Antibody substitutions against a Sphingomonadaceae Wbl-type protein

The binder, an antibody Fv, covers a mostly helical, partly acidic surface near the N-terminus of a 4Fe-4S Wbl-type domain-containing protein from Sphingomonadaceae. All structures and outcomes here are computed, not measured.

Target: MNENDRRFLQGWGDELSPTLDENYELVTGMARVPVCVACPMAQWYKLEHPPSKPSEEPRQATLECFCTAYRGVMYDGRRVVTACDARLDALKSESGDLE

Starting design: VH: DVQLQESGPSLVKPSQTLSLTCSVTGDSISSGLWSWIRKFPGNRLEYMGYVRSSGYTRYNPSLKSRISITRDTSKNQYYLDLNSVTTEDTATYYCANNDLDYWGQGTLVTVSA VL: DIVLTQSPATLSVTPGNSVSLSCRASQSINDFLHWYQQKSHESPRLLIKYASTLESGIPSRFSGSGSGTDFTLSINSVETEDFGMYFCQQGFTRLPTFGGGTKLEIK

The predicted pose of the binder on its target:
């Protein structure tokens, strides 16, 4: 994890959603941390991956994020949103102290 | 300059509840995670759990049926209750902040008949 | 649980010599590994965070390295004030775990 992502996660780690908090190792294991981990418009969910055959090991669980602002999955372990105007607007509306 | 200080009894009888208070100065517990850690004789450290300012908690699974961590943001204090103690719970108990970079002085609690 | 194995359990050293302490994780924890010093009758003191970042106020003779599963704390030219216990701690999970410790003692 690069230093900027680590610093971002450290600054917001106390405010993670229950899904992210309960699965924190799936966040600290990310190669890059999306700003969506600390966004009011983000809906995080965990995916389990059952094996296709009974003898195979289960794959590690993964996290995905649906964004209610863009109405789509904005994180699925591939591309990472590192800057987002919708997030900044949502933070202003929610707290009023970012004006 | 955050300071944490543990307080409570130093001697508890088996089967009773161990109750400790952490008093925080220099920072507000209205945000962040506030932790309890203990060190057994023989220098083994065990992370016990935390409480958020919201009251949300997570506990070490080995303690889940016996542990409760609560807070009072108006007093800037948080608390540890450990039920049904045995002599194996004899340890030095520490409170600490989220990053575990500020620790209290520690309080030795002995569980003995 | 992520198990952290510290070695050696005890390290005897003459002041002025350099030492290295090992911490091995049971799985990759990236760089989420922190080092603490604890002297007798004192609380743990954070020395190194995120494997290699020296905490403010810690002497530069302390350094950390490693990532993934293998981590090292190095003390260049040990001073008499450095004797005590050293612990590693993982912050990769929300419920951290600690290594068993290395006792640094005078030879």
């Amino acid at each position: 994890m690069n230093e900027n992502d680590r610093r971002f996660l450290q600054g917001w780690g106390d405010e993670l959603s229950p899904t992210l908090d309960e699965n924190y190792e799936l966040v600290t294991g990310m190669a890059r941390v999306p700003v969506c981990v600390a966004c009011p418009m983000a809906q995080w969910y965990k995916l389990e991956h059952p094996p296709s055959k009974p003898s195979e090991e289960p794959r590690q669980a993964t996290l995905e994020c649906f964004c209610t602002a863009y109405r789509g999955v904005m994180y699925d372990g591939r591309r990472v949103v590192t800057a987002c105007d919708a997030r900044l607007d949502a933070l202003k509306s929610e707290s009023g102290d970012l004006e | 300059d955050v300071q944490l200080q543990e307080s409570g009894p130093s001697l508890v009888k088996p089967s009773q509840t161990l109750s400790l208070t952490c008093s925080v100065t220099g920072d507000s517990i209205s945000s962040g995670l506030w932790s309890w850690i203990r060190k057994f004789p023989g220098n083994r450290l065990e992370y016990m759990g935390y409480v958020r300012s919201s009251g949300y908690t997570r506990y070490n699974p080995s303690l889940k049926s016996r542990i409760s961590i609560t807070r009072d943001t108006s007093k800037n204090q948080y608390y540890l209750d450990l039920n049904s103690v045995t002599t194996e719970d004899t340890a030095t108990y520490y409170c600490a902040n989220n990053d575990l970079d500020y620790w209290g002085q520690g309080t030795l609690v002995t569980v003995s008949a | 649980d992520i198990v952290l194995t510290q070695s050696p359990a005890t390290l005897s050293v003459t002041p002025g010599n350099s030492v290295s302490l090992s911490c091995r994780a049971s799985q990759s924890i990236n760089d989420f590994l922190h080092w603490y010093q604890q002297k007798s009758h004192e609380s743990p003191r954070l020395l190194i965070k995120y494997a290699s970042t020296l905490e403010s106020g810690i002497p530069s003779r302390f350094s950390g390295s490693g990532s993934g599963t293998d981590f090292t704390l190095s003390i260049n030219s040990v001073e008499t004030e450095d004797f005590g216990m050293y612990f590693c701690q993982q912050g990769f999970t929300r419920l951290p775990t600690f290594g068993g410790g290395t006792k640094l003692e005078i030879k």

Numbering is sequential along each chain. Binder residues are marked VH or VL, and all others belong to the target. Initially, VH loops face Asp14, Asp21 and Glu22, while VL loops cover Met1, Arg6 and the stretch from Asp21 to Gly29. Each trial modifies the best design so far, called the parent.

1. What do threonine in place of VH Arg52, arginine in place of VH Asn98 and arginine in place of VL Phe92 do to binding? Prediction: they weaken it. VH Arg98 gains a salt bridge to Asp14, but the short VH Thr52 gives up the one to Asp21. VL Arg92 hydrogen-bonds to Glu25 and Thr28 without reproducing the ring's packing on Glu25 and Gly29. These losses probably outweigh the gains.

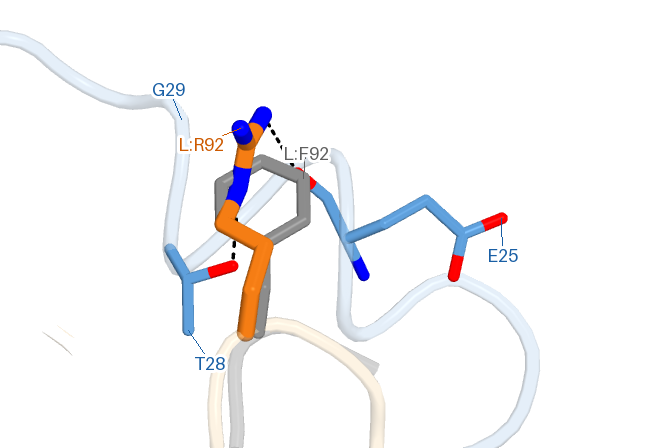
Arginine in place of VL Phe92 beside Glu25, Thr28 and Gly29, with the old side chain gray, the new one orange and target residues blue. Throughout, dashed lines are the polar contacts of just the one model drawn; the description keeps to bonds found in a majority of the models.

2. Would a variant with arginine in place of VH Gly32 and tyrosine in place of VL Gly91 bind better or worse than the parent? Prediction: worse. Before and after, VH position 32 only grazes Asp14, and VL position 91 only grazes Tyr24 and Thr28. The contacts do not explain the drop.

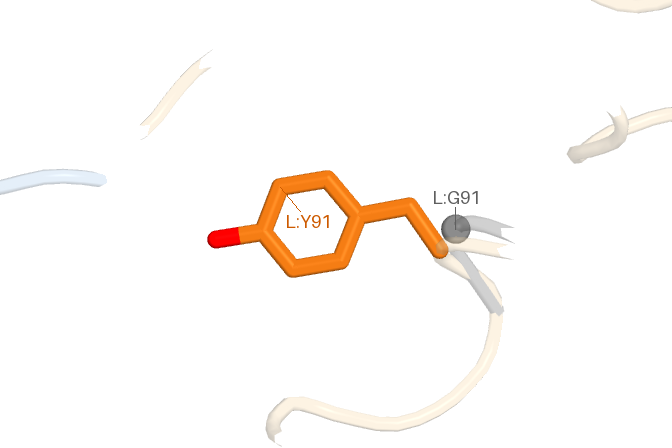
Tyrosine in place of VL Gly91, with no target residue near enough to draw.

3. Does the Fv bind better with glycine in place of VL Phe32 and tyrosine in place of VL Phe92? Prediction: no, far worse. The variant cannot be placed reliably on the target. Glycine removes a ring that rested on Met1 and Thr28, plausibly a greater disruption than adding a hydroxyl at VL position 92.

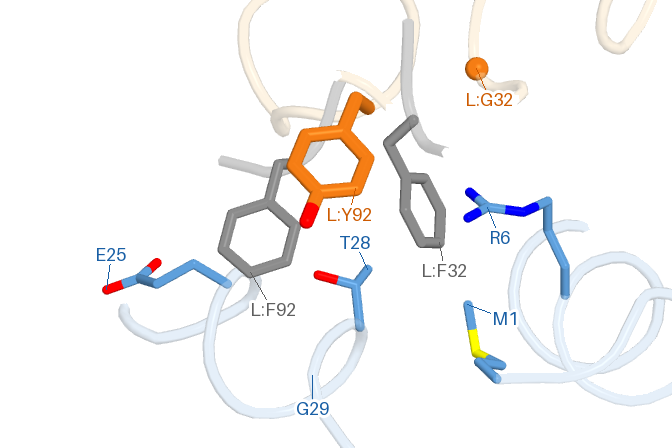
Glycine in place of VL Phe32 and tyrosine in place of VL Phe92, with Met1, Arg6, Glu25, Thr28 and Gly29.

4. What is the binding outcome of glycine in place of VH Leu33, phenylalanine in place of VL Tyr50 and histidine in place of VL Arg94? Prediction: a reduction. VH Gly33 gains a backbone hydrogen bond to Asp14, and VL Phe50 still lies against Arg6. VL His94 keeps Tyr24 but loses arginine's links to Asp21 and the Gly13 backbone. That is the likeliest cost, although VH Arg58 now pairs with Asp21.

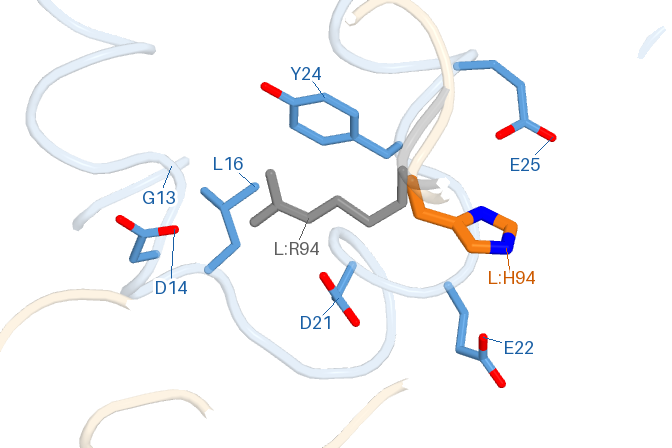
Histidine in place of VL Arg94, with Gly13, Asp21 and Tyr24.

5. What do lysine in place of VH Tyr50 and leucine in place of VL Asn30 do to binding? Prediction: they weaken it greatly. The parent's residues hydrogen-bond to Asp21 and the Thr28 backbone, respectively. Leucine's side chain cannot make such a bond, and lysine may crowd nearby arginines with positive charge. No dependable pose emerges to test either idea.

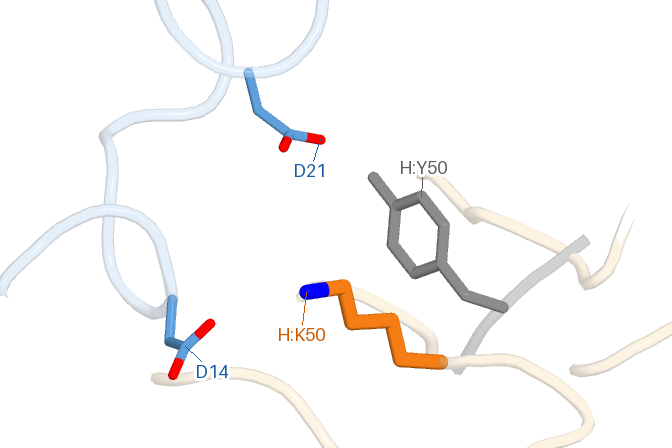
Lysine in place of VH Tyr50, with Asp14 and Asp21.

6. With serine in place of VL Thr93 and asparagine in place of VL Arg94, does binding rise or fall? Prediction: it falls. The pose is uncertain, but VL Thr93 had little contact to lose. The likelier cause is that asparagine, short and neutral, cannot replace arginine's salt bridge to Asp21.

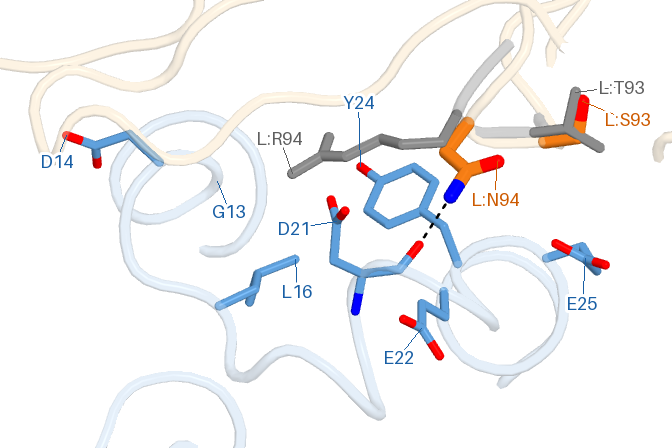
Serine in place of VL Thr93 and asparagine in place of VL Arg94, with Gly13, Asp21, Tyr24 and Glu25.

7. Is binding better with glycine in place of VH Arg52 and serine in place of VL Asn30? Prediction: no, much worse. The model settles on no clear pose. Glycine removes the side chain spanning Asp14 and Asp21, and serine may fall short of the Thr28 backbone. Either could contribute.

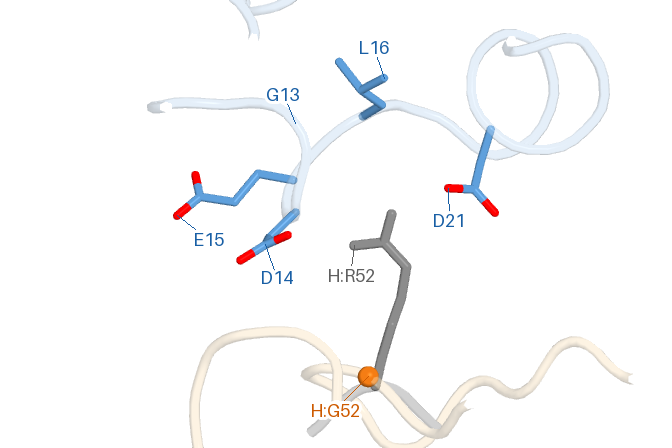
Glycine in place of VH Arg52, laid onto the parent's pose, with Asp14, Leu16 and Asp21.

8. What is the outcome of methionine in place of VH Leu33, glutamate in place of VL Asp31 and tyrosine in place of VL Phe92? Prediction: no meaningful shift in binding. VH Met33 now rests on Asp14, VL Glu31 preserves the salt bridge to Arg6, and VL Tyr92 keeps the ring's packing while hydrogen-bonding to the Glu25 backbone. Tyrosine appears tolerated, pointing toward VL Gly32 as the problem in trial 3. The starting design remains the parent.

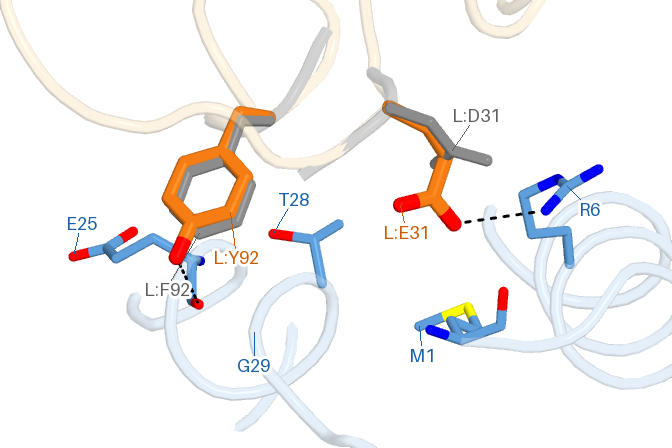
Glutamate in place of VL Asp31 and tyrosine in place of VL Phe92, with Arg6, Glu25, Thr28 and Gly29.

9. What do asparagine in place of VH Asp99 and glutamine in place of VL Gly91 do to binding? Prediction: nothing notable. Like their predecessors, VH Asn99 only brushes Gln10 and VL Gln91 only brushes Tyr24 and Thr28. Neither is kept.

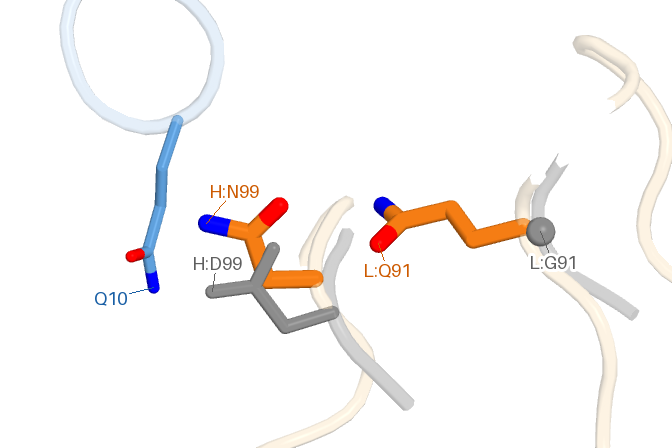
Asparagine in place of VH Asp99 and glutamine in place of VL Gly91, with Gln10.

10. How does a variant with glycine in place of VH Ser31 and lysine in place of VH Arg52 compare with the parent? Prediction: it binds better. VH position 31 makes no consistent contact either way. Lysine retains the Asp14 contacts and Asp21 salt bridge, and adds a hydrogen bond to the Leu16 backbone. Its compact charged tip may fit these oxygens better, though glycine could help indirectly. Both substitutions are carried forward.

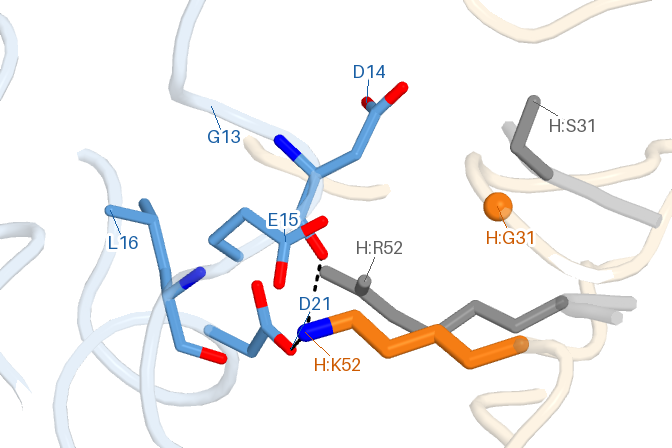
Glycine in place of VH Ser31 and lysine in place of VH Arg52, with Asp14, Leu16 and Asp21.

11. Does the Fv bind better with histidine in place of VH Lys52 and asparagine in place of VH Asp99? Prediction: no, far worse. The Fv adopts a different pose, with VH His52 skimming Leu88 and VH Asn99 meeting Arg7 and Gln10. Asparagine seemed harmless in trial 9, so the shorter, mostly uncharged histidine probably fails to hold Asp14 and Asp21.

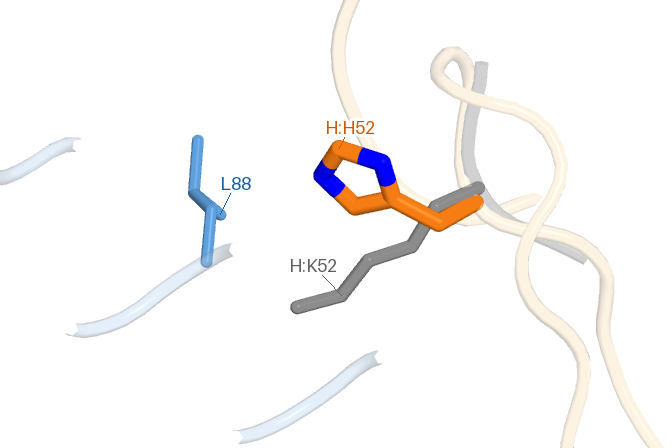
Histidine in place of VH Lys52 near Leu88, with the parent laid onto the new pose.

12. What is the binding outcome of alanine in place of VL Gly91 and leucine in place of VL Phe92? Prediction: a large reduction. VL Ala91 remains marginal. VL Leu92 keeps its backbone hydrogen bond to Thr28 but loses the packing on Glu25, Thr28 and Gly29. A flat ring probably covers this helix face better than a branched side chain.

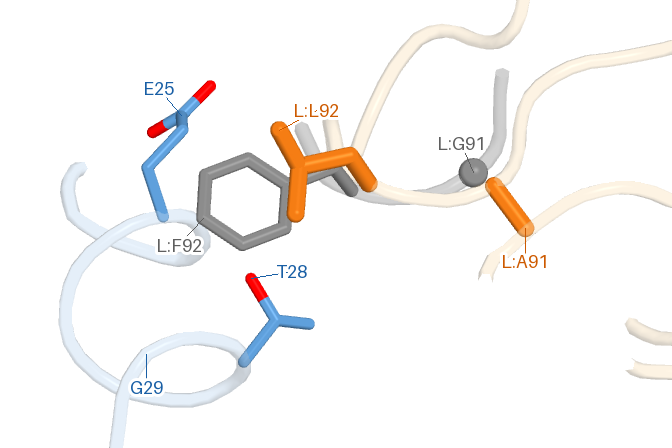
Alanine in place of VL Gly91 and leucine in place of VL Phe92, with Glu25, Thr28 and Gly29.

13. What do arginine in place of VH Tyr56, glutamine in place of VH Arg58 and tryptophan in place of VL Phe32 do to binding? Prediction: they strengthen it. VH Arg56 trades a Glu22 hydrogen bond for an Asp21 salt bridge and a bond to the Leu16 backbone. VH Gln58 still holds the Asp21 backbone. Tryptophan's larger ring extends the packing from Met1 and Thr28 to Arg6 and Leu9, and its NH can bond to the Thr28 backbone, a contact VL Asn30 loses. The credit cannot be divided, and all three join the parent.

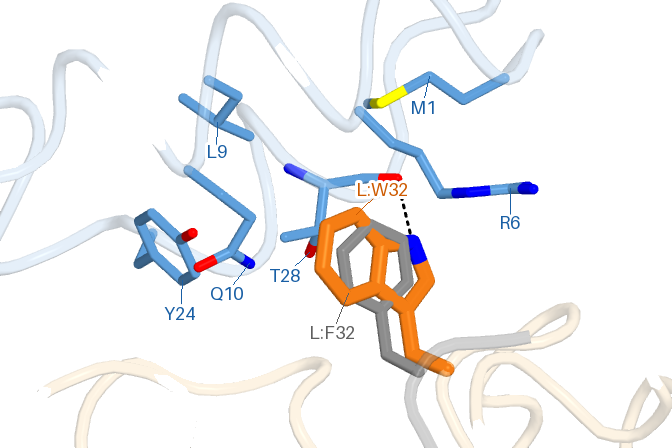
Tryptophan in place of VL Phe32, with Met1, Arg6, Leu9 and Thr28.

14. With threonine in place of VH Lys52 and tyrosine in place of VL Trp32, does binding rise or fall? Prediction: it falls sharply. Threonine loses the Asp21 salt bridge and the backbone bonds to Gly13, Asp14 and Leu16. Tyrosine loses Arg6 and the Thr28 hydrogen bond, though VL Asn30 regains the latter. Both substitutions may cost something.

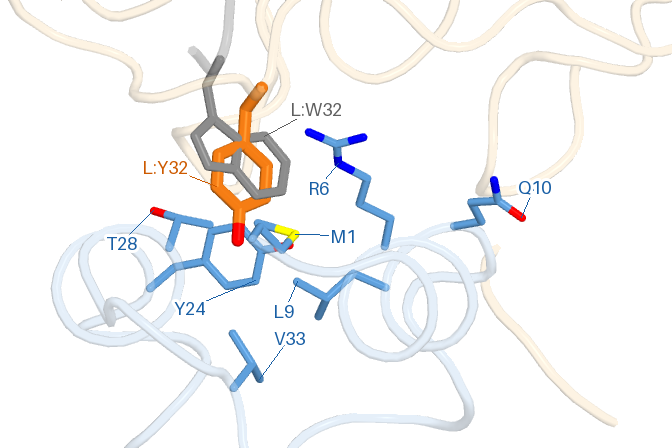
Tyrosine in place of VL Trp32, with Met1, Arg6, Leu9 and Thr28.

15. Is binding better with leucine in place of VL Phe92 and proline in place of VL Thr93? Prediction: no, worse. The pose shifts, bringing proline against Leu9, Gln10, Tyr24 and Thr28. Leucine loses Glu25 and Gly29, and VH Lys52 exchanges its Gly13 and Asp14 backbone bonds for other contacts. The new packing apparently does not compensate.

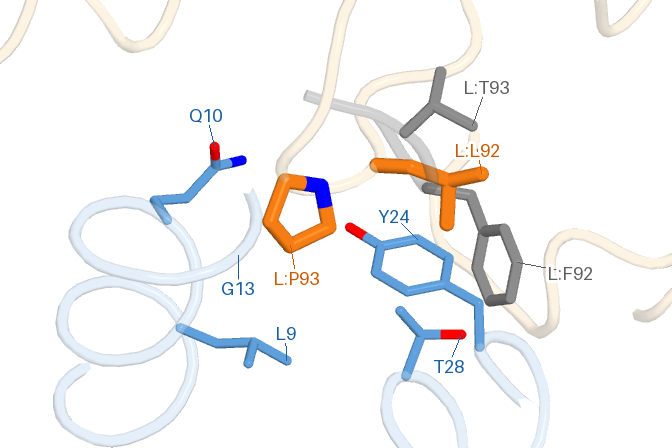
Leucine in place of VL Phe92 and proline in place of VL Thr93, with Leu9, Gln10, Tyr24 and Thr28, the parent laid onto the new pose.

16. What is the binding outcome of leucine in place of VH Trp34 and alanine in place of VL Tyr50? Prediction: an improvement. VH position 34 has no stable target contact before or after, and alanine still touches Arg6. VH Asp99 settles against Gln10, while VH Lys52 loses its Asp14 backbone bond. Smaller side chains may let the loops seat better, but the contacts offer no clear explanation. Both are kept.

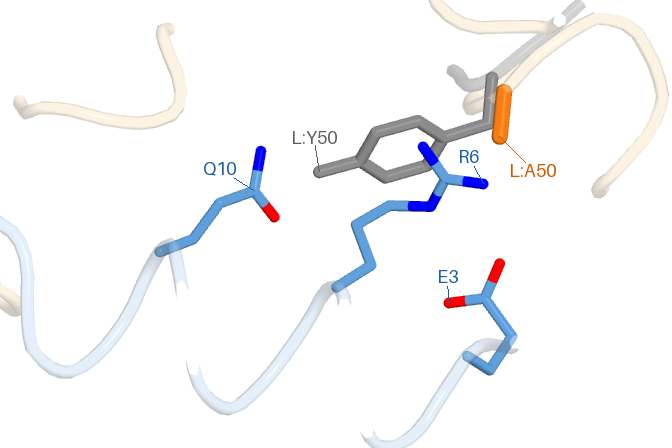
Alanine in place of VL Tyr50, with Glu3, Arg6 and Gln10.

The best design combines trials 10, 13 and 16. It is predicted to bind far better than the start, with a confidently modelled interface.

Final design: VH: DVQLQESGPSLVKPSQTLSLTCSVTGDSISGGLLSWIRKFPGNRLEYMGYVKSSGRTQYNPSLKSRISITRDTSKNQYYLDLNSVTTEDTATYYCANNDLDYWGQGTLVTVSA VL: DIVLTQSPATLSVTPGNSVSLSCRASQSINDWLHWYQQKSHESPRLLIKAASTLESGIPSRFSGSGSGTDFTLSINSVETEDFGMYFCQQGFTRLPTFGGGTKLEIK

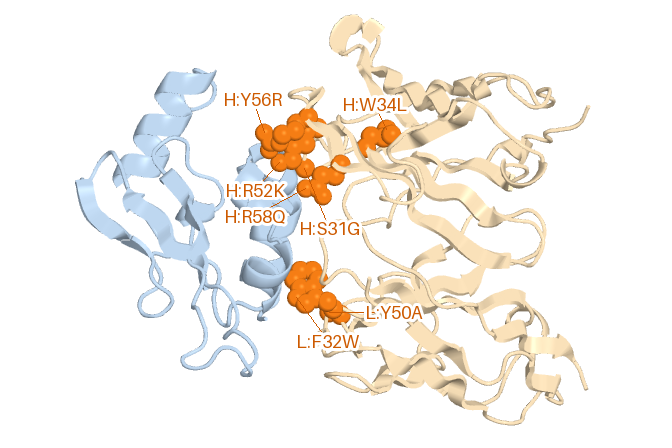
The final complex, with the target pale blue, the binder pale orange and side chains that differ from the start as orange spheres.

Around Asp21, the predictions favor long, positively charged side chains: VH Lys52, VH Arg56 and VL Arg94. Lysine and VL Arg94 also bond to backbone oxygens in the Gly13 to Leu16 stretch. Around Thr28 they favor aromatic rings: VL Trp32, reaching across to Met1, Arg6, Leu9 and Gln10, and phenylalanine or tyrosine at VL position 92, covering Glu25 and Gly29. Arg6 pairs with an acid at VL position 31, while alanine suffices at VL position 50.

They disfavor short or neutral replacements at VH position 52 and VL position 94, and losing the ring at VL position 32 or 92. Since every trial combines substitutions, these preferences remain inferences.